Interviewer: The target is an REase AHJR-like domain-containing protein from Acetobacteraceae, possibly just one domain of it: MSASSSRIEEAALQAVVPSLEAEGFQVFVQPTRRMLPSFMERYQPDAIAVRPDKKVALEVLANSAQTGGYRERVTRLQAMFADHPDWEFRVIYAPESDAAEDIPVSPREAIEELLARVEAAYDAMGPAAALLAAWAAFEAAARALAPNVYGRPQPTSRLIEGLAGEGYITPDEADIIRQVSRFRVQIAHGRLDLVPAREHVDGLIRITREMLSQLA

The starting binder is a nanobody: EVQLQASGGGFVQPGGSLRLSCAASGYAFRRPLMGWFRQAPGKEREFVSAIYNYDGSKTYYADSVKGRFTISRDNSKNTVYLQMNSLRAEDTATYYCAPAGWGSDGYTRASEDYWGQGTQVTVSS

Predicted starting complex, target first:
Amino acid sequence: MSASSSRIEEAALQAVVPSLEAEGFQVFVQPTRRMLPSFMERYQPDAIAVRPDKKVALEVLANSAQTGGYRERVTRLQAMFADHPDWEFRVIYAPESDAAEDIPVSPREAIEELLARVEAAYDAMGPAAALLAAWAAFEAAARALAPNVYGRPQPTSRLIEGLAGEGYITPDEADIIRQVSRFRVQIAHGRLDLVPAREHVDGLIRITREMLSQLA
Amino acid sequence: EVQLQASGGGFVQPGGSLRLSCAASGYAFRRPLMGWFRQAPGKEREFVSAIYNYDGSKTYYADSVKGRFTISRDNSKNTVYLQMNSLRAEDTATYYCAPAGWGSDGYTRASEDYWGQGTQVTVSS
Repeated sequence: MSASSSRIEEAALQAVVPSLEAEGFQVFVQPTRRMLPSFMERYQPDAIAVRPDKKVALEVLANSAQTGGYRERVTRLQAMFADHPDWEFRVIYAPESDAAEDIPVSPREAIEELLARVEAAYDAMGPAAALLAAWAAFEAAARALAPNVYGRPQPTSRLIEGLAGEGYITPDEADIIRQVSRFRVQIAHGRLDLVPAREHVDGLIRITREMLSQLA
Repeated sequence: EVQLQASGGGFVQPGGSLRLSCAASGYAFRRPLMGWFRQAPGKEREFVSAIYNYDGSKTYYADSVKGRFTISRDNSKNTVYLQMNSLRAEDTATYYCAPAGWGSDGYTRASEDYWGQGTQVTVSS
């Protein structure tokens, strides 16, 4: 569960509270079980709004709630209220979390500069840091080759298979990148005892430059 | 625009030889895997041969052409060649060149974005 997603949903709920209060409702955010009628025993609304003649159950959903699973859930919840006319079910749509942003395409020159810095500073930065920096250049190069496909982060195996399948890298190069990726993942998770071979870093740099040479 | 032009086809008797050429312009020749593909009337396009590394050090062949066909690459001319020897009637097809990819199942396939015109090879007595 993303902290930014929860914050956005909470903000969406708070934004409607004044309009509900203007309609004469008292609003209870995250109501306790004791505040809910028995027909909601399997449902916990994000808020309820109450006035003498009417009650509203509020459900906050992501703006993408038009996908099949959420739409079916909304329909089911609406049906639960059909036999309870003193209650209204109301959905509030929050902006979808942008946890996975599109990454801008780096120009060739910026990627080449990073690769040159990794080579020049290899002894000073050490193999683990050099491999992580070279990997960043590799992903940037992949994105530059096919921004519509690689413009968002994606699983490494999918990235490598896509590059090989489209012919941007050879099968041997894909194998090298898979091996490098196993080191990268562990180092990124804090395996400080791992020392990648210089040839892995050099191989990734070479493959990345060959990818860059394919740019128009 | 990037263009790939296959040429060198023709009519030949069984057992004969032909040499196909694929001239590339633009960045298509920079692709590390270039391939030949063929399509006979009424059949699906099939892989024939591929060459990769910028020096041409690795080659691949469909089983049906191994030992008879030789792929090569001349970077100074931006050209890929297919030398076809010991031609058979079943080699009759339109031959295409394209950058190739390598799928997770080991299948070599043409990049769909770079189809050029083919060259007809007809092997008949």

Which site are we discussing?

Designer: It centres on the target's Gly167 to Thr170 loop and the helical stretches on either side, which carry Glu166, Pro171 and Asp172. Nearby are a helix bearing Glu72, Arg73 and Arg76, and another bearing Glu210 and Gln214. Numbering is sequential along each chain, with no antibody scheme. All structures and binding changes here are computed, and none is confirmed by measurement.

Mutated residues always belong to the binder, and their partners to the target. Each mutant is compared with the reference, the best design so far.

Interviewer: What happens with Arg30 to Lys in CDR1 and Ser104 to Pro in CDR3?

Designer: The starting design has no reliable pose, so neither old residue has a known partner. The pair is predicted to be helpful and becomes the reference. A pose emerges, with Lys30 against Gln214 and Pro104 against Arg73. Proline may stiffen CDR3 in a useful shape, though either mutation could be responsible.

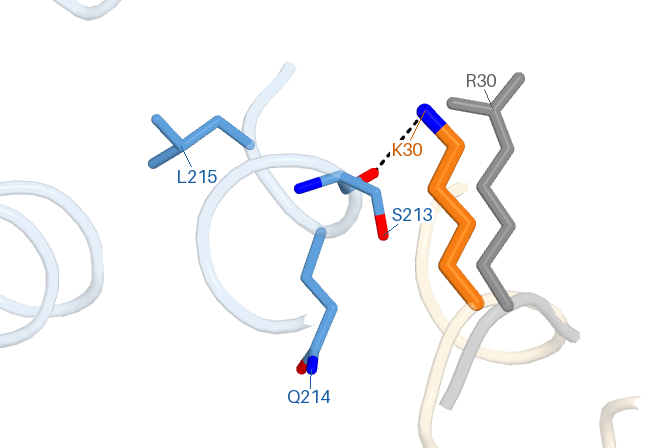
Arg30 to Lys near the target's Gln214, with the old binder overlaid on the new pose; old side chains are gray, new ones orange and target residues blue. These views use one predicted model apiece and draw its polar contacts as dashes; the discussion ignores those that don't recur across predictions.

Interviewer: And Tyr27 to Trp, Arg31 to Tyr and Leu33 to Ile, all in CDR1?

Designer: The originals touch Ala216, Tyr168 and Thr170, respectively. Computed binding goes down sharply, and the pose becomes uncertain. Bulkier rings and a differently branched side chain may fit this edge poorly, but their effects cannot be separated.

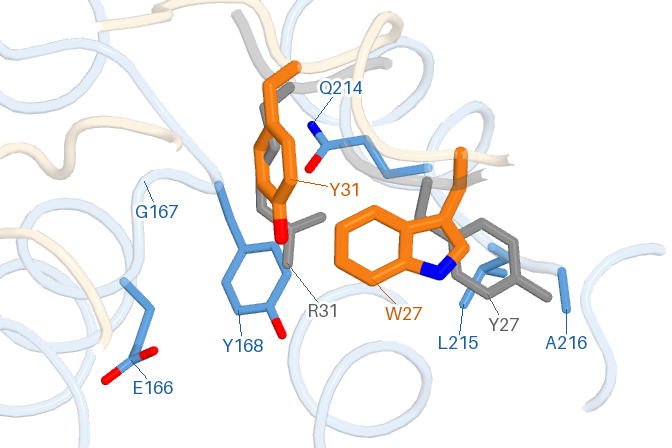
Arg31 to Tyr and Tyr27 to Trp, overlaid on the earlier pose near the target's Tyr168 and Ala216.

Interviewer: What about Arg31 to Phe with Pro32 to Tyr?

Designer: Arg31 rests on Tyr168, while Pro32 lies along the loop from Gly167 to Thr170. This is a much poorer predicted binder, with no dependable placement. Aromatic rings may be too large where a compact proline sits so close to the target.

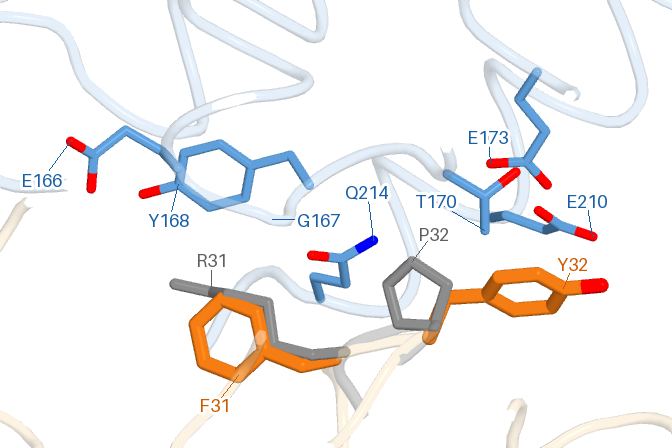
Pro32 to Tyr and Arg31 to Phe, overlaid on the earlier pose beside the target's Gly167, Tyr168 and Thr170.

Interviewer: How does Thr108 to Arg fare alone?

Designer: Thr108, in CDR3, touches Glu72. The mutant comes out behind in the prediction and has no settled pose. Arginine beside glutamate looks attractive, but nearby opposite charge is evidently not enough in this background.

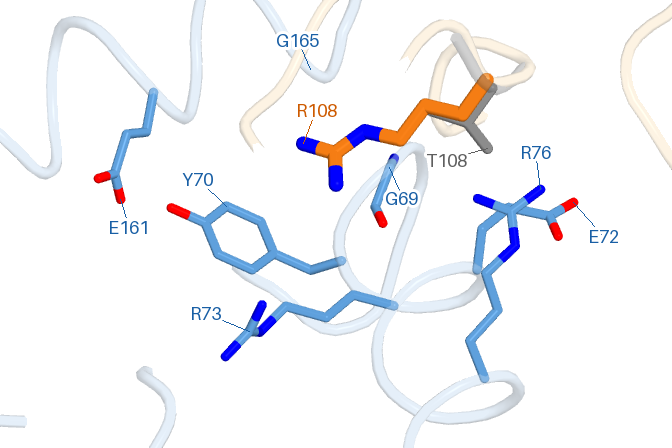
Thr108 to Arg, overlaid on the earlier pose near the target's Glu72, Arg73 and Gly165.

Interviewer: Take Trp102 to Ala, Pro104 to Ser and Ser111 to Ala.

Designer: Trp102 covers Pro171, and its backbone hydrogen-bonds to the backbone of Ala164 and Gly165. Pro104 meets Arg73, and Ser111 grazes Gly68 and Glu166. The combination is predicted to be harmful, leaving the pose unresolved. Losing both hydrophobic surface and proline's rigidity could loosen CDR3.

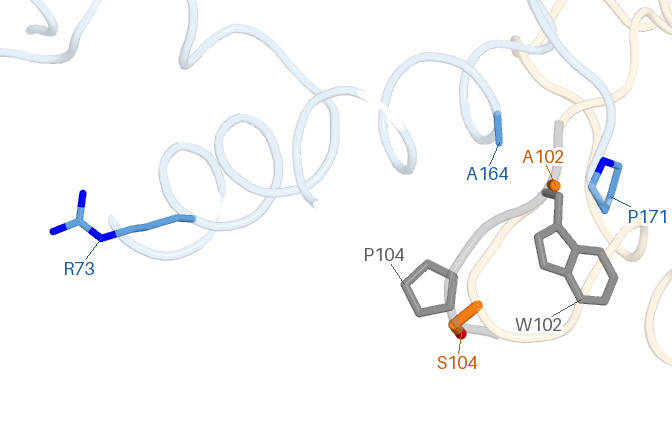
Trp102 to Ala and Pro104 to Ser, with the target's Arg73, Ala164 and Pro171.

Interviewer: What of Tyr27 to Phe, Pro32 to Gln and Ser111 to Trp?

Designer: Tyr27 touches Ala216, Pro32 follows the central loop, and Ser111 brushes Gly68 and Glu166. The mutant falls far behind in the prediction, without a trustworthy pose. Replacing Pro32 is again a suspect, though tryptophan at 111 could also crowd the interface.

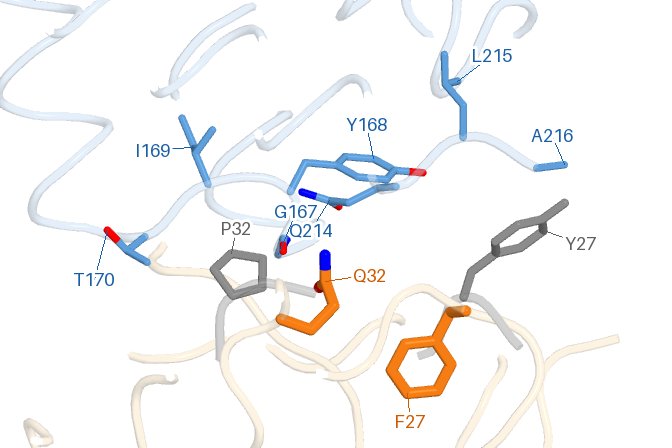
Pro32 to Gln and Tyr27 to Phe, overlaid on the earlier pose by the target's Gly167 to Thr170 and Ala216.

Interviewer: And Leu33 to Gly, Tyr52 to Arg and Asp105 to Ser?

Designer: Leu33 and CDR2's Tyr52 both lean on Thr170, while Asp105 touches Arg76. Computed binding drops steeply, and no clear pose remains. The mutations plausibly strip the packing around Thr170 and remove a negative charge that suits the target's arginines.

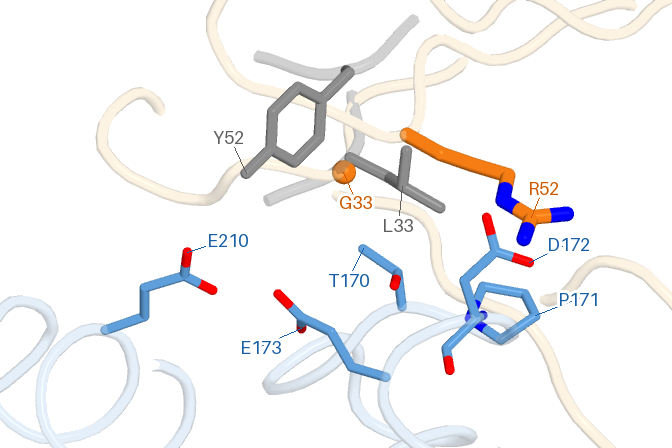
Tyr52 to Arg and Leu33 to Gly, overlaid on the earlier pose near the target's Thr170 and Glu210.

Interviewer: Suppose Trp102 to Val, Tyr107 to Trp and Thr108 to Arg come together.

Designer: Trp102 and Tyr107 both contact Pro171, with Trp102 also bonding to the target's backbone, and Thr108 touches Glu72. This is a better predicted binder and the new reference. Val102 keeps the backbone bonds, and both it and Trp107 rest on Pro171. Arg108 forms a salt bridge with Glu166 and a hydrogen bond to Gly165's backbone.

The binder's framework Tyr60 gains a hydrogen bond to Asp172, while its Asp105 loses packing with Arg76 and its Arg109 loses a salt bridge with Glu72. Since Arg108 alone is predicted to be harmful, the changes at 102 and 107 may help accommodate it.

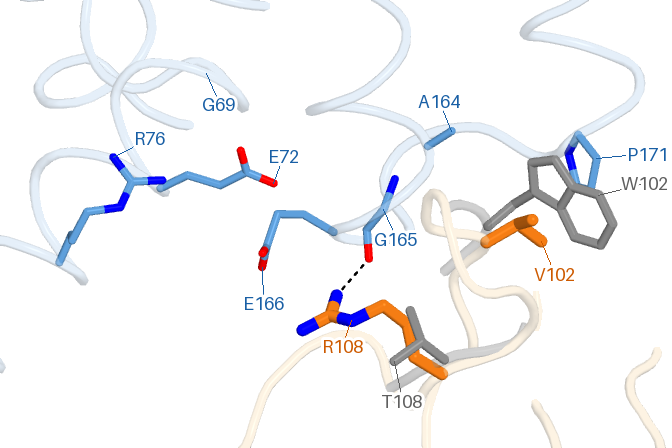
Trp102 to Val and Thr108 to Arg, with the target's Gly165, Glu166 and Pro171.

Interviewer: What does Arg109 to Val do?

Designer: Arg109 now has no lasting partner. Computed binding goes up, so valine is carried forward. It only skims Glu72, but the binder's Pro104 gains contact with Gly69 and Tyr70, and its Asp105 with Arg73. The benefit is probably indirect, through how CDR3 settles against that helix.

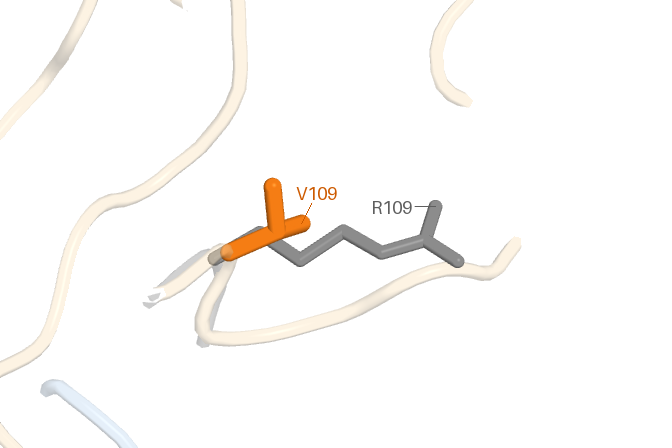
Arg109 to Val, with the old binder overlaid on the new pose and no target residue close enough to draw.

Interviewer: And Arg108 to His?

Designer: Arg108 lies against Gly68, Gly69, Glu72 and Gly165, with salt bridges to Glu72 and Glu166. Histidine gives a poorer predicted binder. It keeps the hydrogen bond to Gly165 but loses the salt bridges, probably because it is shorter and mostly uncharged.

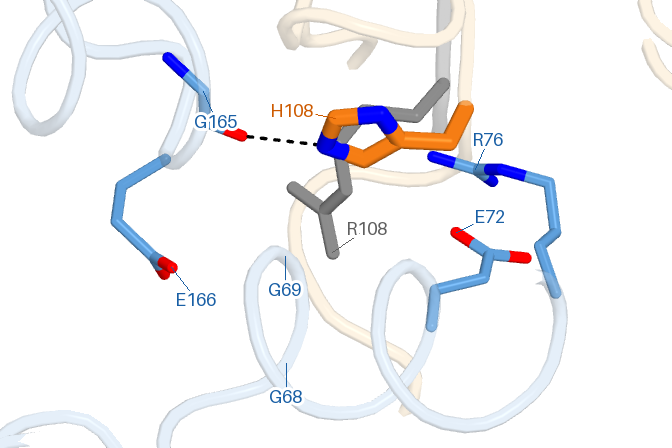
Arg108 to His among the target's Glu72, Gly165 and Glu166.

Interviewer: How about Asp105 to Leu?

Designer: Asp105 forms salt bridges with Arg73 and Arg76. The mutation is predicted to be harmful. Leucine finds no steady partner, and the binder's Pro104 slips off Gly69 and Tyr70. A hydrophobic side chain seems a poor match for this positive patch.

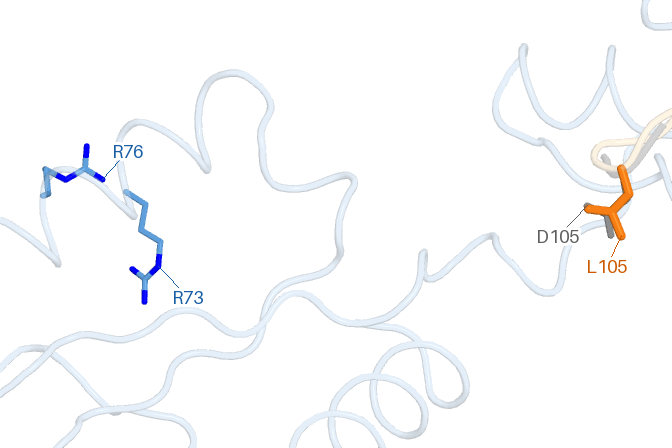
Asp105 to Leu beside the target's Arg73 and Arg76.

Interviewer: Consider Asn53 to Lys, Val102 to Trp and Val109 to Pro.

Designer: Asn53, in CDR2, has no regular contact. Val102 has its backbone bonds and touches Pro171, and Val109 grazes Glu72. The mutant comes out behind in the prediction. Trp102 keeps valine's contacts, and Pro109 has none that persist.

Lys53 gains a salt bridge with Glu210 and the binder's Tyr54 a hydrogen bond to it, but its Tyr52 loses one there. The binder's Pro32 also leaves Gly167, and its Tyr60 leaves Pro171. The new bonds may simply come at the expense of existing ones.

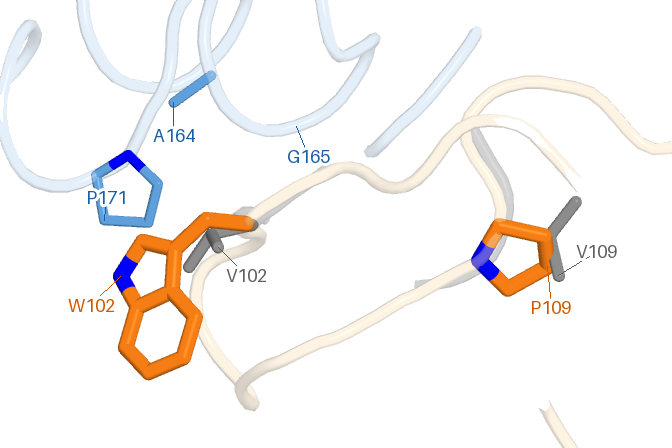
Val102 to Trp and Val109 to Pro, with the target's Ala164, Gly165 and Pro171.

Interviewer: What about Tyr27 to Trp, Pro32 to Trp and Gly101 to Leu?

Designer: Tyr27 has no steady partner in this reference. Pro32 lines the central loop, and Gly101 lightly touches Ala164, Gly165 and Gly167. Computed binding goes far down, and the pose is no longer reliable. Positions 32 and 101 probably have little room for bulk.

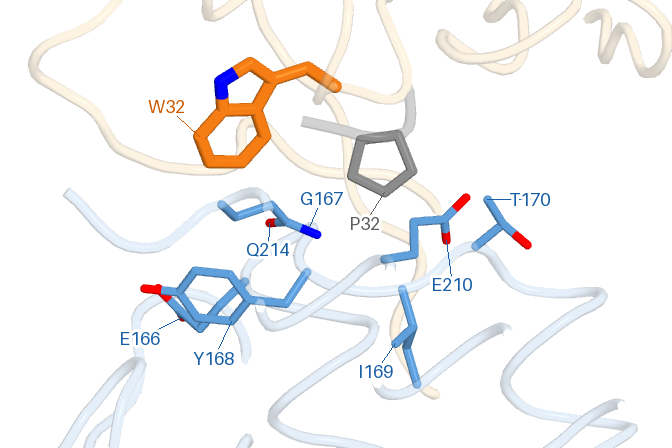
Pro32 to Trp, overlaid on the earlier pose along the target's Gly167 to Thr170.

Interviewer: And Arg31 to Ile by itself?

Designer: Arg31 hydrogen-bonds to Glu166's backbone and lies against Tyr168. This is a much poorer predicted binder. Ile31 makes only glancing contact with Gly167 and Gln214, and the binder's Pro32 trades Thr170 for Gln214. Arginine's reach and hydrogen-bonding tip appear important, which fits the earlier mutants carrying tyrosine or phenylalanine here.

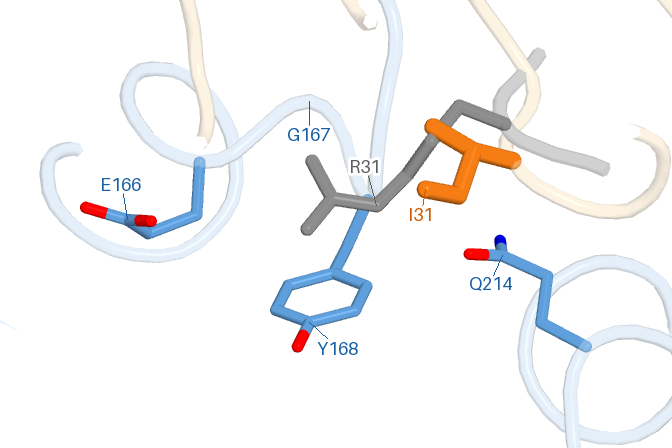
Arg31 to Ile near the target's Glu166, Tyr168 and Gln214.

Interviewer: What about Tyr27 to Phe alone?

Designer: Tyr27 makes no sustained contact. The mutation is predicted to be harmless but brings no clear gain, so the reference stays. Phe27 also lacks a partner, suggesting the hydroxyl matters little, though the binder's Pro32 loses touch with Thr170.

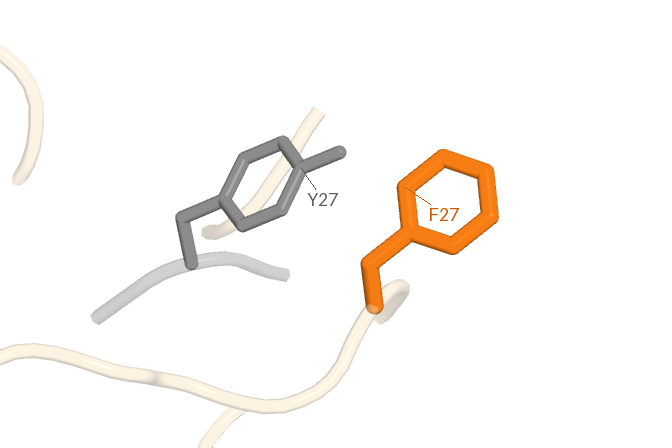
Tyr27 to Phe, with the old binder overlaid on the new pose and no target residue within drawing range.

Interviewer: How do Ala100 to Ser and Arg108 to Trp fare?

Designer: Ala100 brushes Gly167, and Arg108 bridges Glu72 and Glu166. The pair comes out far behind in the prediction. Ser100 still brushes Gly167. Trp108 keeps the Gly165 hydrogen bond and lies against Gly69, Tyr70 and Arg73, but forms no salt bridge. As with histidine, lost charge is a likely cause, although serine may contribute.

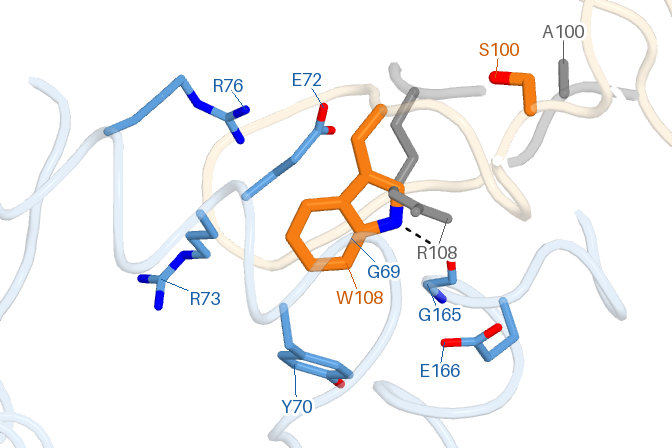
Arg108 to Trp and Ala100 to Ser, with the target's Glu72, Arg73, Gly165 and Glu166.

Interviewer: And Pro104 to Ser with Asp105 to Gln?

Designer: Pro104 sits against Gly69, Tyr70 and Arg73, and Asp105 pairs with Arg73 and Arg76. Computed binding goes down. Ser104 only grazes Glu161, Gln105 has no stable partner, and the binder's Arg108 loses its Glu72 salt bridge. CDR3 seems to let go of this helix.

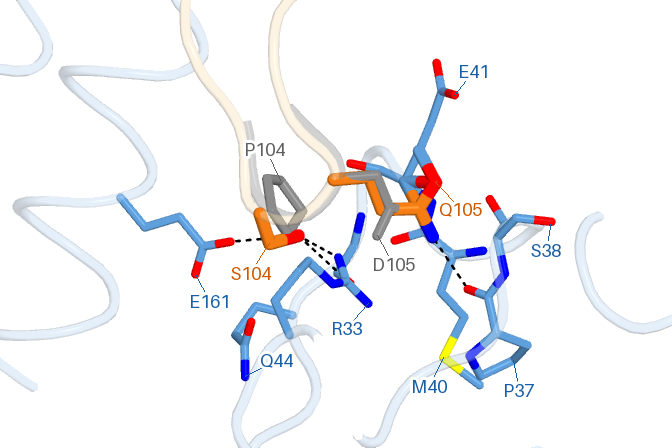
Pro104 to Ser and Asp105 to Gln, with the old binder overlaid on the new pose near the target's Glu41, Tyr43, Gln44 and Glu161.

Interviewer: Which design is best overall?

Designer: The one carrying Lys30, Val102, Pro104, Trp107, Arg108 and Val109. It is a far better predicted binder than the start, with a confidently modelled interface: EVQLQASGGGFVQPGGSLRLSCAASGYAFKRPLMGWFRQAPGKEREFVSAIYNYDGSKTYYADSVKGRFTISRDNSKNTVYLQMNSLRAEDTATYYCAPAGVGPDGWRVASEDYWGQGTQVTVSS

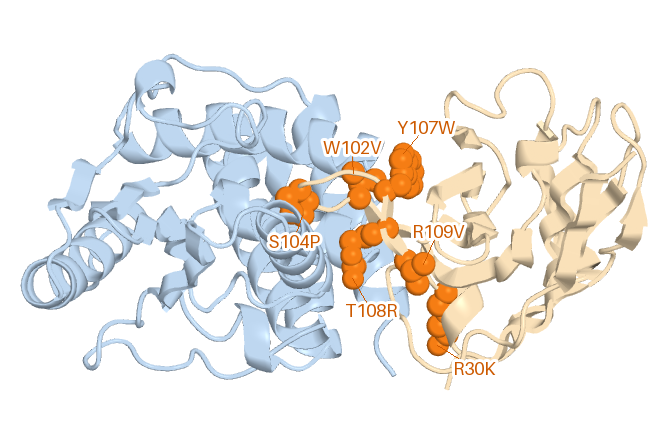
The final complex, with the target pale blue, the binder pale orange and side chains that differ from the start as orange spheres.

Interviewer: So what does this target want from a binder?

Designer: Along its central loop, the predictions favor the binder's Arg31 reaching Glu166's backbone, followed by compact Pro32. The binder's Leu33 and Tyr52 cover Thr170, and its Lys58 and Tyr60 engage Asp172.

In CDR3, they favor Val102 pairing with the target's backbone and joining Trp107 on Pro171, with Pro104 against the helix bearing Arg73. Charges should be complementary: Asp105 for the target's Arg73 and Arg76, and Arg108, given suitable neighbours, for its Glu72 and Glu166. Valine is favored over arginine at 109.

They argue against replacing Arg31 with a hydrophobic residue or removing the charge at 105 or 108. Bulk at 32 or 101 also looks risky, though that evidence comes only from combined mutations.